# Reshaping a minibinder against a Gloeobacter dioxygenase subunit

A phenylalanine on a β-strand, with an arginine beside it, marked the site addressed on the target, the beta subunit of protocatechuate 3,4-dioxygenase from Gloeobacter.

Target sequence: MRAHGLVLAGLGLLLALPAQAETVYGRVFETLQGSVFTGAKVILLSNPPQQTTTDGQGQYWFRDVKPGAYLVRLVIAGRPEITGRVIVHRGTTIAHLDLSKIGTPGSEDEY

Starting minibinder, 93 residues: QNHLYFNEGGNGGENETSEEIRRRIRRLLRQLRRLIREYRRRGLSRRAIETLKILLRIAEDALRKPMSREIVRADADFVEYMIEMFREKLRAQ

The two are predicted to dock like this:
């Protein structure tokens, strides 16, 4: 084995494979009431956990998320805590949280 | 079973070009303006009208701001979904 092969391997290490840092984007709303939620706390149970708060358009973001399956908690004042799941893929994952469907096993798509 | 995903399935949404998405958003804007006028004319819920105005802003921002095609499409899909809900409520009175 020639020294030239080792140099190429060393360069690969210096350019370290990029961490899989994906983005989750979505909005918090309730179809039955026609409502968009401002100031809702959204907690992604990654390691470590991330949290954010929805803006005036109900929008939220998580950045630097490795692909995988996570639990998501939604905390809105005056409402019971809601837990759901998101599957984070490479690229931008769209995860809209419809309170009309969270905690209801019989979504029309499952029948 | 918990559902965190809004319905991502749509006719041609995933293969939609940027120009096709912008045309769709312009149609959604016209529908939103019509819905706002109709809800006002019927004296319907102030909260519903405020939500329609938020949707209008979202659609306008999607045309104006430099955002990725994926995000613009996701916003168009969201606005369209909410419009259908308001239209159904309008028909049901």
């Amino acid at each position: 084995m020639r020294a030239h092969g080792l140099v190429l391997a060393g360069l690969g290490l210096l350019l370290a494979l990029p961490a899989q840092a994906e983005t989750v984007y979505g909005r918090v709303f309730e179809t039955l009431q026609g409502s968009v939620f401002t100031g809702a706390k959204v907690i992604l149970l990654s390691n470590p956990p991330q949290q954010t708060t929805t803006d005036g358009q109900g929008q939220y973001w998580f950045r630097d998320v490795k692909p995988g399956a996570y639990l998501v908690r939604l905390v809105i004042a005056g409402r019971p805590e809601i837990t759901g799941r998101v599957i984070v893929h490479r690229g931008t994952t769209i995860a809209h949280l419809d309170l009309s469907k969270i905690g209801t096993p019989g979504s029309e798509d499952e029948y | 079973q918990n559902h965190l995903y809004f319905n991502e399935g749509g006719n041609g949404g995933e293969n939609e070009t940027s120009e096709e998405i912008r045309r769709r958003i312009r149609r959604l804007l016209r529908q939103l303006r019509r819905l706002i006028r109709e809800y006002r004319r019927r004296g319907l819920s102030r909260r519903a009208i405020e939500t329609l105005k938020i949707l209008l802003r979202i659609a306008e921002d999607a045309l104006r701001k430099p955002m990725s095609r994926e995000i613009v499409r996701a916003d168009a899909d969201f606005v369209e979904y909410m419009i259908e809900m308001f239209r159904e409520k309008l028909r049901a009175q």

All structures and binding outcomes described here were computed, not measured.

The starting binder laid its second and third helices across target Y25, R27 and F29 and the neighboring stretch from T31 to S35, while its N-terminal loop reached toward target H96. Each step made one or more replacements in the current lead, the best design up to that point.

1. The first step combined L4→V + E70→Y + I71→F. Binder L4, in the N-terminal loop, had rested against target G84, L97 and I102. On helix 3, E70 had grazed target T92, and I71 had met target Y25 and W61. Here the replacements lowered predicted binding and were dropped. The variant had no reliable placement on the target, so its contacts could not show which change was responsible.

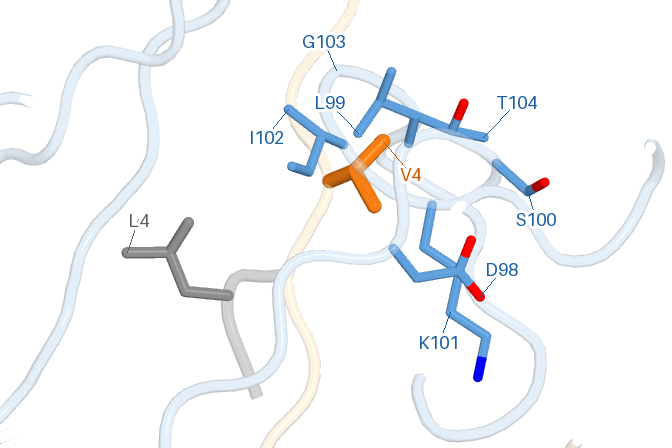
L4→V near target K101 and I102, with the variant laid onto the earlier pose (old side chain gray, new one orange, target residues blue). Here and below, any dashes link polar atoms that lie close in one sampled model; some don't hold up in repeat predictions, and the text doesn't count them.

2. Next came F6→L + R47→I + I71→L. Binder F6 had touched target F29 and H96, R47 on helix 2 had hydrogen-bonded to target S35, and I71 had lain against target Y25 and W61. The trio appeared to impair modelled binding severely and was set aside. No dependable complex emerged. An isoleucine side chain cannot supply arginine's hydrogen bond, which was one possible cost among the three changes.

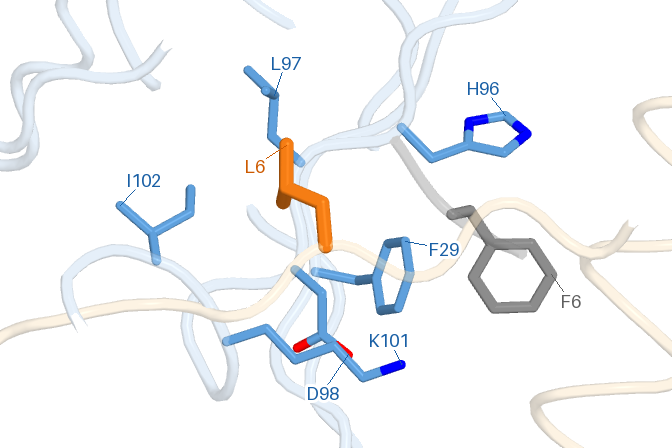
F6→L beside target F29 and H96, with the variant laid onto the earlier pose.

3. F6→T + R47→L + A74→I again altered the binder's contacts with target F29, H96 and S35, along with a helix 3 alanine that sat against target I94. Relative to the current lead, the set was predicted to disfavor complex formation strongly, and it was not kept. The binder's position became uncertain. Losing the arginine or crowding target I94 could each have contributed.

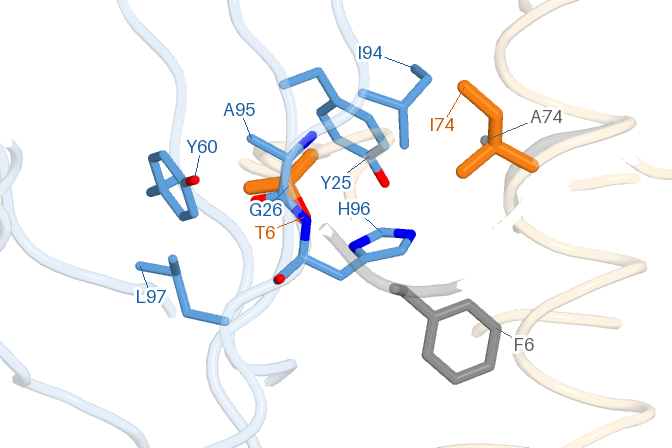
F6→T + A74→I near target Y25, I94 and H96, with the variant laid onto the earlier pose.

4. M82→Y changed a single helix 3 residue, which had nestled against target F29 and G34. Here the replacement sharply lowered predicted binding, and methionine stayed. There was no trustworthy bound structure to inspect. One plausible reading was that tyrosine brought a hydroxyl into a snug, largely nonpolar spot, where it lacked either room or a hydrogen-bond partner.

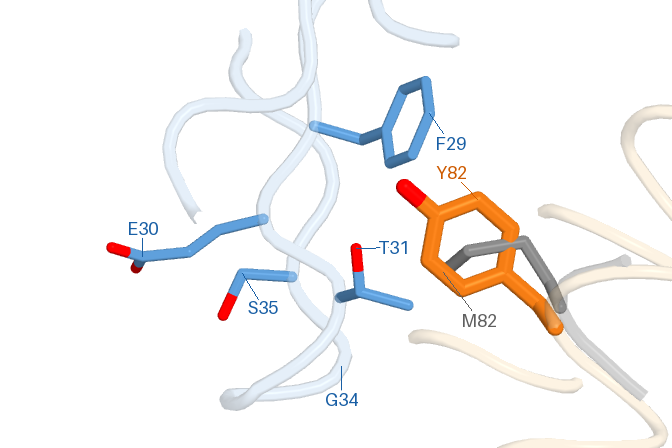
M82→Y with target F29, T31 and G34.

5. A74→T enlarged the binder's methyl side chain facing target I94. It appeared to impair computed binding greatly and was discarded. The model found no convincing arrangement of the two chains. Threonine branches right next to the backbone, as isoleucine does, so it may have been too wide for this close approach, and it is also less suited to a helix than alanine.

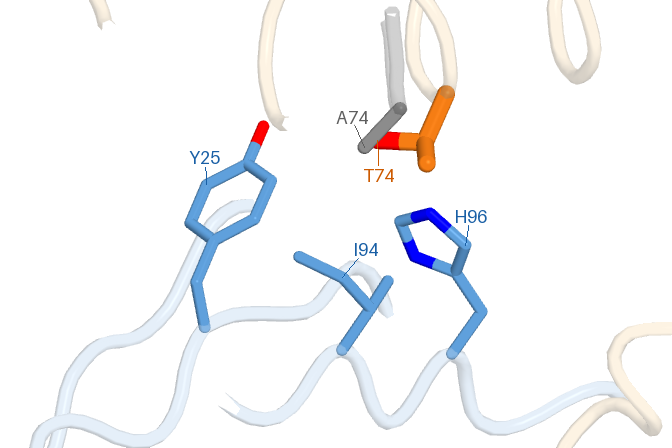
A74→T with target Y25, I94 and H96.

6. I54→T altered a helix 2 residue that had leaned on target Q57. Relative to the current lead, it seemed to favor complex formation in the model, and it was carried forward. Binder T54 still touched target Q57, with no new bond to explain the gain. A smaller, partly polar side chain may simply have been a better neighbor for the glutamine's amide.

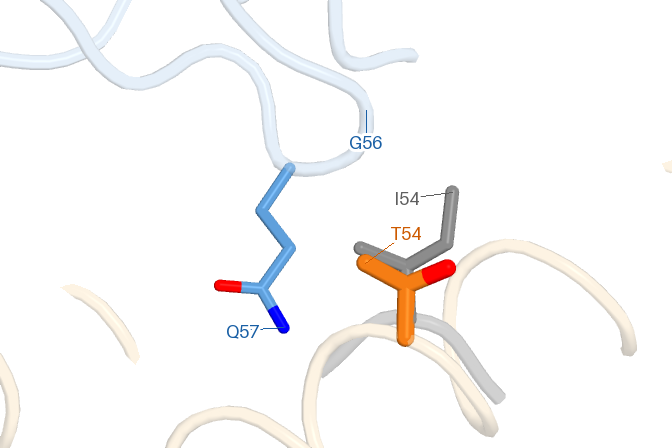
I54→T with target G56 and Q57.

7. M67→R + S68→P + E80→Q changed two residues in the loop before helix 3 and one within that helix, none in consistent contact with the target. Here the replacements raised predicted binding, and all three joined the current lead. Binder P68 and Q80 still made no lasting contact, while R67 lay near target R27, a normally unfavorable meeting of positive charges. The contacts therefore did not explain the gain. An indirect effect, such as a stiffer loop or altered overall charge, was possible.

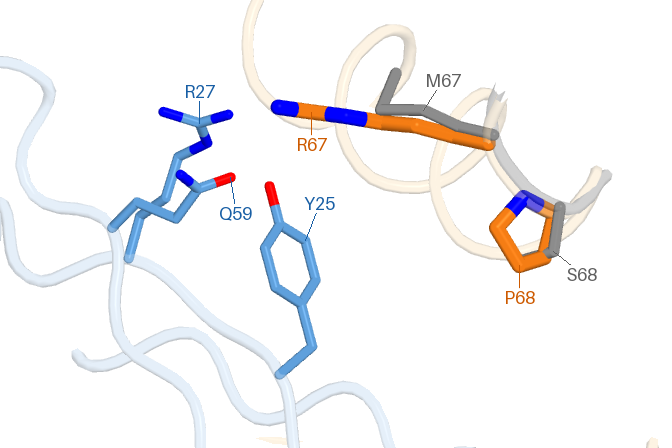
M67→R + S68→P with target Y25, R27 and Q59.

8. I58→R replaced a helix 2 side chain that had fitted against target R27 and Q57. It appeared to impair predicted binding heavily, so isoleucine was retained. The variant could not be placed with any certainty. Unlike the arginine in the loop at position 67, this one occupied a closely fitted position, where its length and its repulsion from target R27 were probably harder to accommodate.

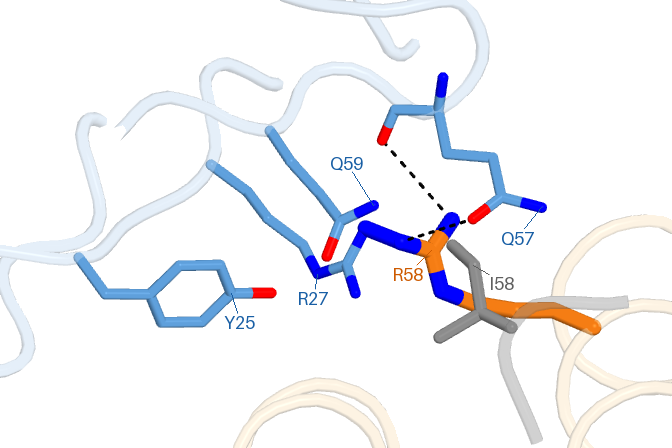
I58→R with target Y25, R27, Q57 and Q59.

9. This step made F6→A + M82→F + K89→R. In the current lead, F6 rested on target A95, M82 met target F29 and G34, and K89 on helix 3 hydrogen-bonded to the backbone of target L32. Relative to that design, the set seemed to favor modelled complex formation and was adopted. Binder A6 only brushed the target, F82 kept methionine's partners, and R89 bonded to the backbones of both target T31 and L32. Binder Y81 also gained a hydrogen bond to target T31. No replacement could take sole credit, but the acceptance of phenylalanine suggested that the hydroxyl had been the trouble in step 4.

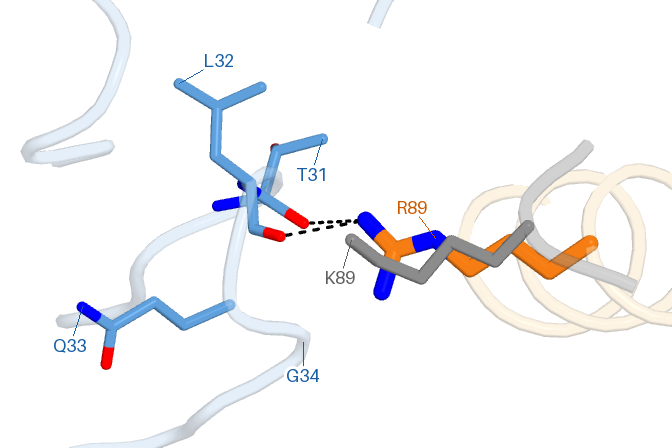
K89→R with target T31, L32, Q33 and G34.

10. E8→Q + Y81→L + F82→T followed. Binder E8 had skimmed target I94, Y81 had touched and hydrogen-bonded to target T31, and F82 had covered target F29 and G34. Here the replacements lowered predicted binding steeply and were rejected. No credible bound arrangement remained. Removing two adjacent rings probably cost both nonpolar surface and a hydrogen bond, though the effects were not separated.

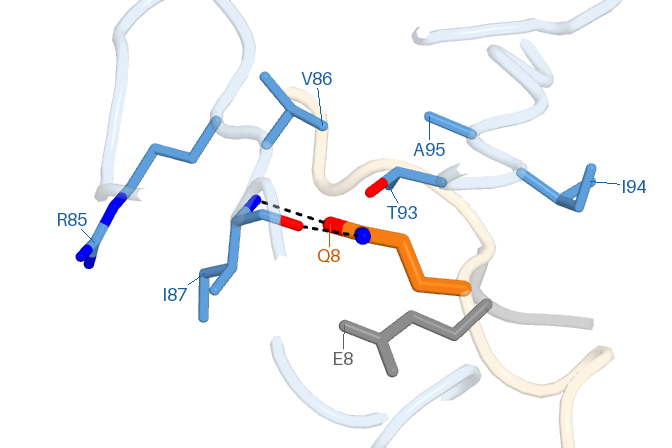
E8→Q with target R85, I87 and I94.

11. E8→A + E70→A + Y81→S shortened three binder side chains. E8 had lightly touched target I94, while E70 and Y81 by now lay against target T92 and T31, respectively, each with a hydrogen bond. The combination appeared to impair computed binding severely and was left behind. Binder A8 had no consistent partner, A70 only grazed target I94, and S81 scarcely reached target T31. Binder F78 also lost target H96, and R89 lost its bond to target T31. New hydrogen bonds from binder A6 and N7 to the target's backbone evidently did not make up for a looser helix 3.

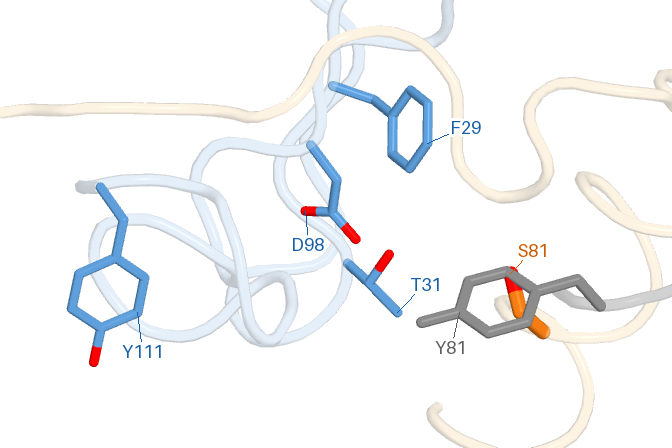
Y81→S with target F29, T31, D98 and Y111.

12. I71→F + D75→W + R89→I spanned helix 3. Binder I71 had contacted target Y25 and T92, D75 had formed a hydrogen bond to target Y25 and a salt bridge with target R27, and R89 had bonded to the target backbone at T31 and L32. Relative to the current lead, the set was predicted to disfavor complex formation strongly and was dropped. The model gave no reliable complex. The new side chains could not reproduce that polar network, and the added rings may also have crowded target Y25.

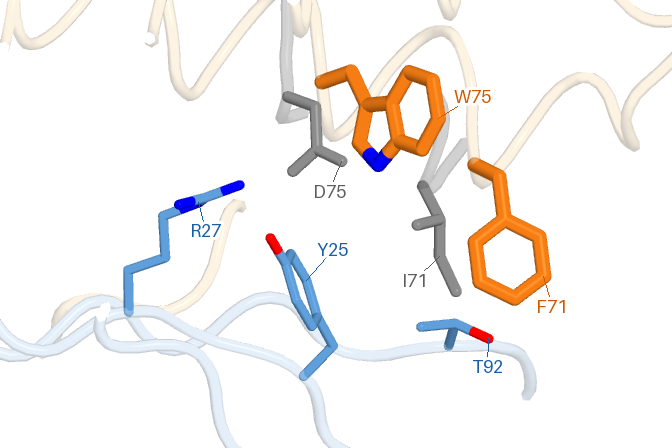
I71→F + D75→W with target Y25, R27 and T92.

13. R67→H + F78→W + Y81→F came next. Binder R67 had sat near target R27, F78 had spanned target R27, F29, V36 and H96, and Y81 had hydrogen-bonded to target T31. Here the replacements greatly lowered predicted binding, and none was kept. The bound geometry was unresolved. Even swaps among aromatic residues can be substantial: tryptophan may have overfilled its site, and phenylalanine lacked the hydroxyl of Y81.

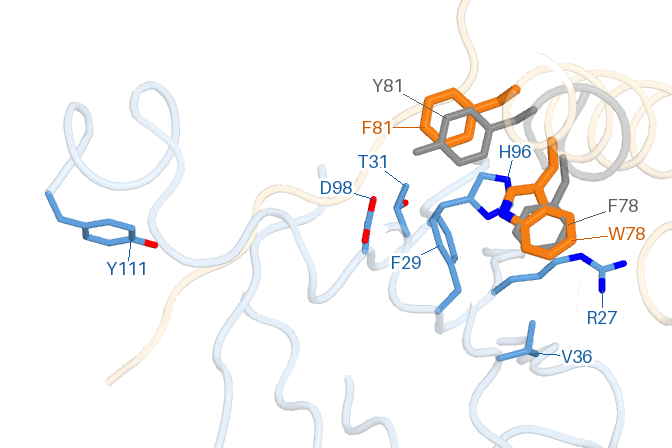
F78→W + Y81→F with target R27, F29, T31, V36 and H96.

14. N7→D put a negative charge in the binder's N-terminal loop, where asparagine had made glancing contact with target I94, A95 and H96. It appeared to have essentially no effect on modelled binding, and the current lead stood. Binder D7 made no persistent contact, suggesting that this side chain had contributed little.

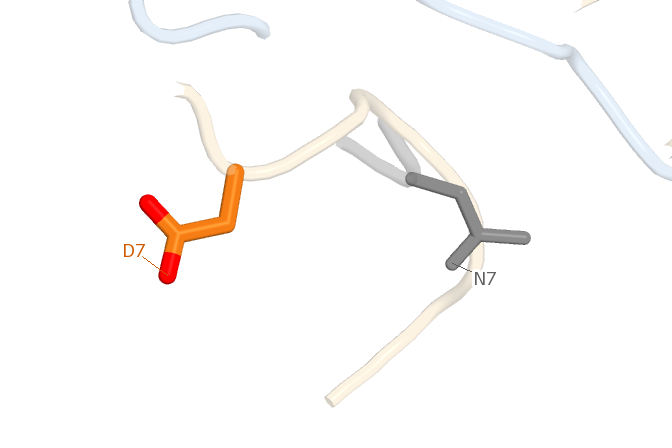
N7→D with the old binder laid onto the new pose and no target residue close enough to be drawn.

15. M85→F altered a helix 3 residue that lay against target T31 and G34. Relative to the current lead, it seemed to disfavor computed complex formation by a wide margin and was discarded. No well-defined complex was obtained. A rigid, broad ring may have been unable to fit where the slimmer methionine had approached the target's backbone.

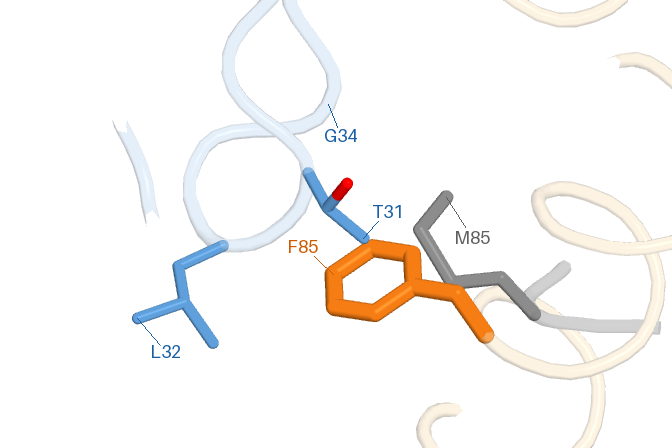
M85→F with target T31, L32 and G34.

16. M85→L changed the same binder methionine next to target T31 and G34. Here the replacement raised predicted binding and entered the current lead. Binder L85 kept the contact with target T31 but not G34, which binder F86 now touched. Leucine, compact and well suited to helices, may have let this end of helix 3 settle more comfortably.

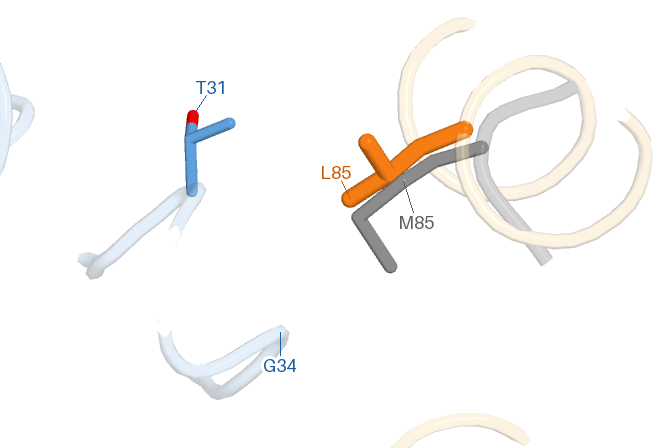
M85→L with target T31 and G34.

17. L4→Y + A74→S + F86→H introduced three more polar side chains. Binder L4 no longer had a regular partner, A74 faced target I94, and F86 lay on target G34. The set appeared to impair predicted binding severely and was not adopted. The binder shifted, with Y4 meeting target K101 and I102 and the loop forming backbone hydrogen bonds to target R85. Binder S74 stayed on target I94 and bonded to target H96, but H86 lost contact, and R89 lost its bond to target T31. As in step 11, gains in the loop seemed not to offset losses along helix 3.

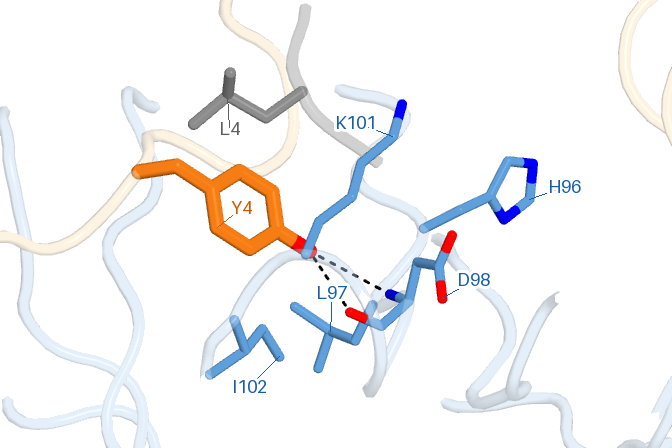
L4→Y near target H96, K101 and I102, with the old binder laid onto the new pose.

The best design was the one from step 16, carrying F6→A + I54→T + M67→R + S68→P + E80→Q + M82→F + M85→L + K89→R. Its predicted binding was far better than that of the starting design, and its interface was modelled with confidence.

Final sequence: QNHLYANEGGNGGENETSEEIRRRIRRLLRQLRRLIREYRRRGLSRRAIETLKTLLRIAEDALRKPRPREIVRADADFVQYFIELFRERLRAQ

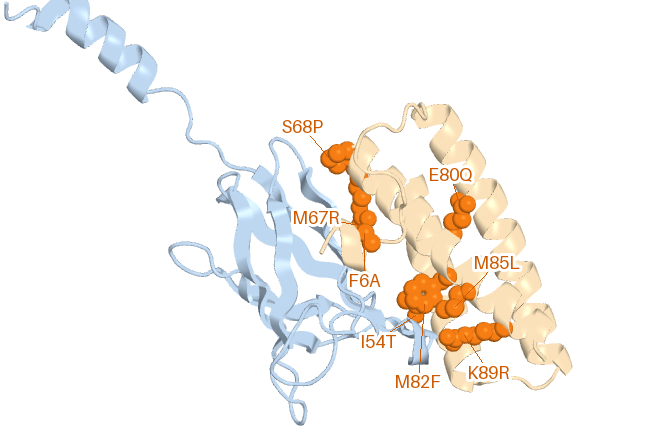
The whole final complex, with the target pale blue, the binder pale orange and the side chains that differ from the start as orange spheres.

The predictions favored an interface carried mainly by the binder's helix 3. Phenylalanines at 78 and 82 met target F29, an aspartate at 75 paired with target Y25 and R27, an isoleucine at 71 rested on target Y25, and a small alanine at 74 faced target I94. Farther along, leucine at 85 and phenylalanine at 86 covered target T31 and G34. Hydrogen bonds flanked this core, from binder E70 to target T92 and from binder Y81 and R89 to target T31. On helix 2, the favored arrangement placed a small polar T54, a nonpolar I58 and a hydrogen-bonding D61 around target Q57, while binder R47 and T51 bonded to target Q33 and G34.

Single replacements gave the clearest evidence, favoring threonine at binder position 54 and leucine at 85, and arguing against arginine at 58, threonine at 74, tyrosine at 82 and phenylalanine at 85. The other preferences rested on combined changes or on contacts alone. Overall, the predictions favored closely sized side chains with the surrounding hydrogen bonds intact, and disfavored trading helix 3 contacts for new ones in the N-terminal loop.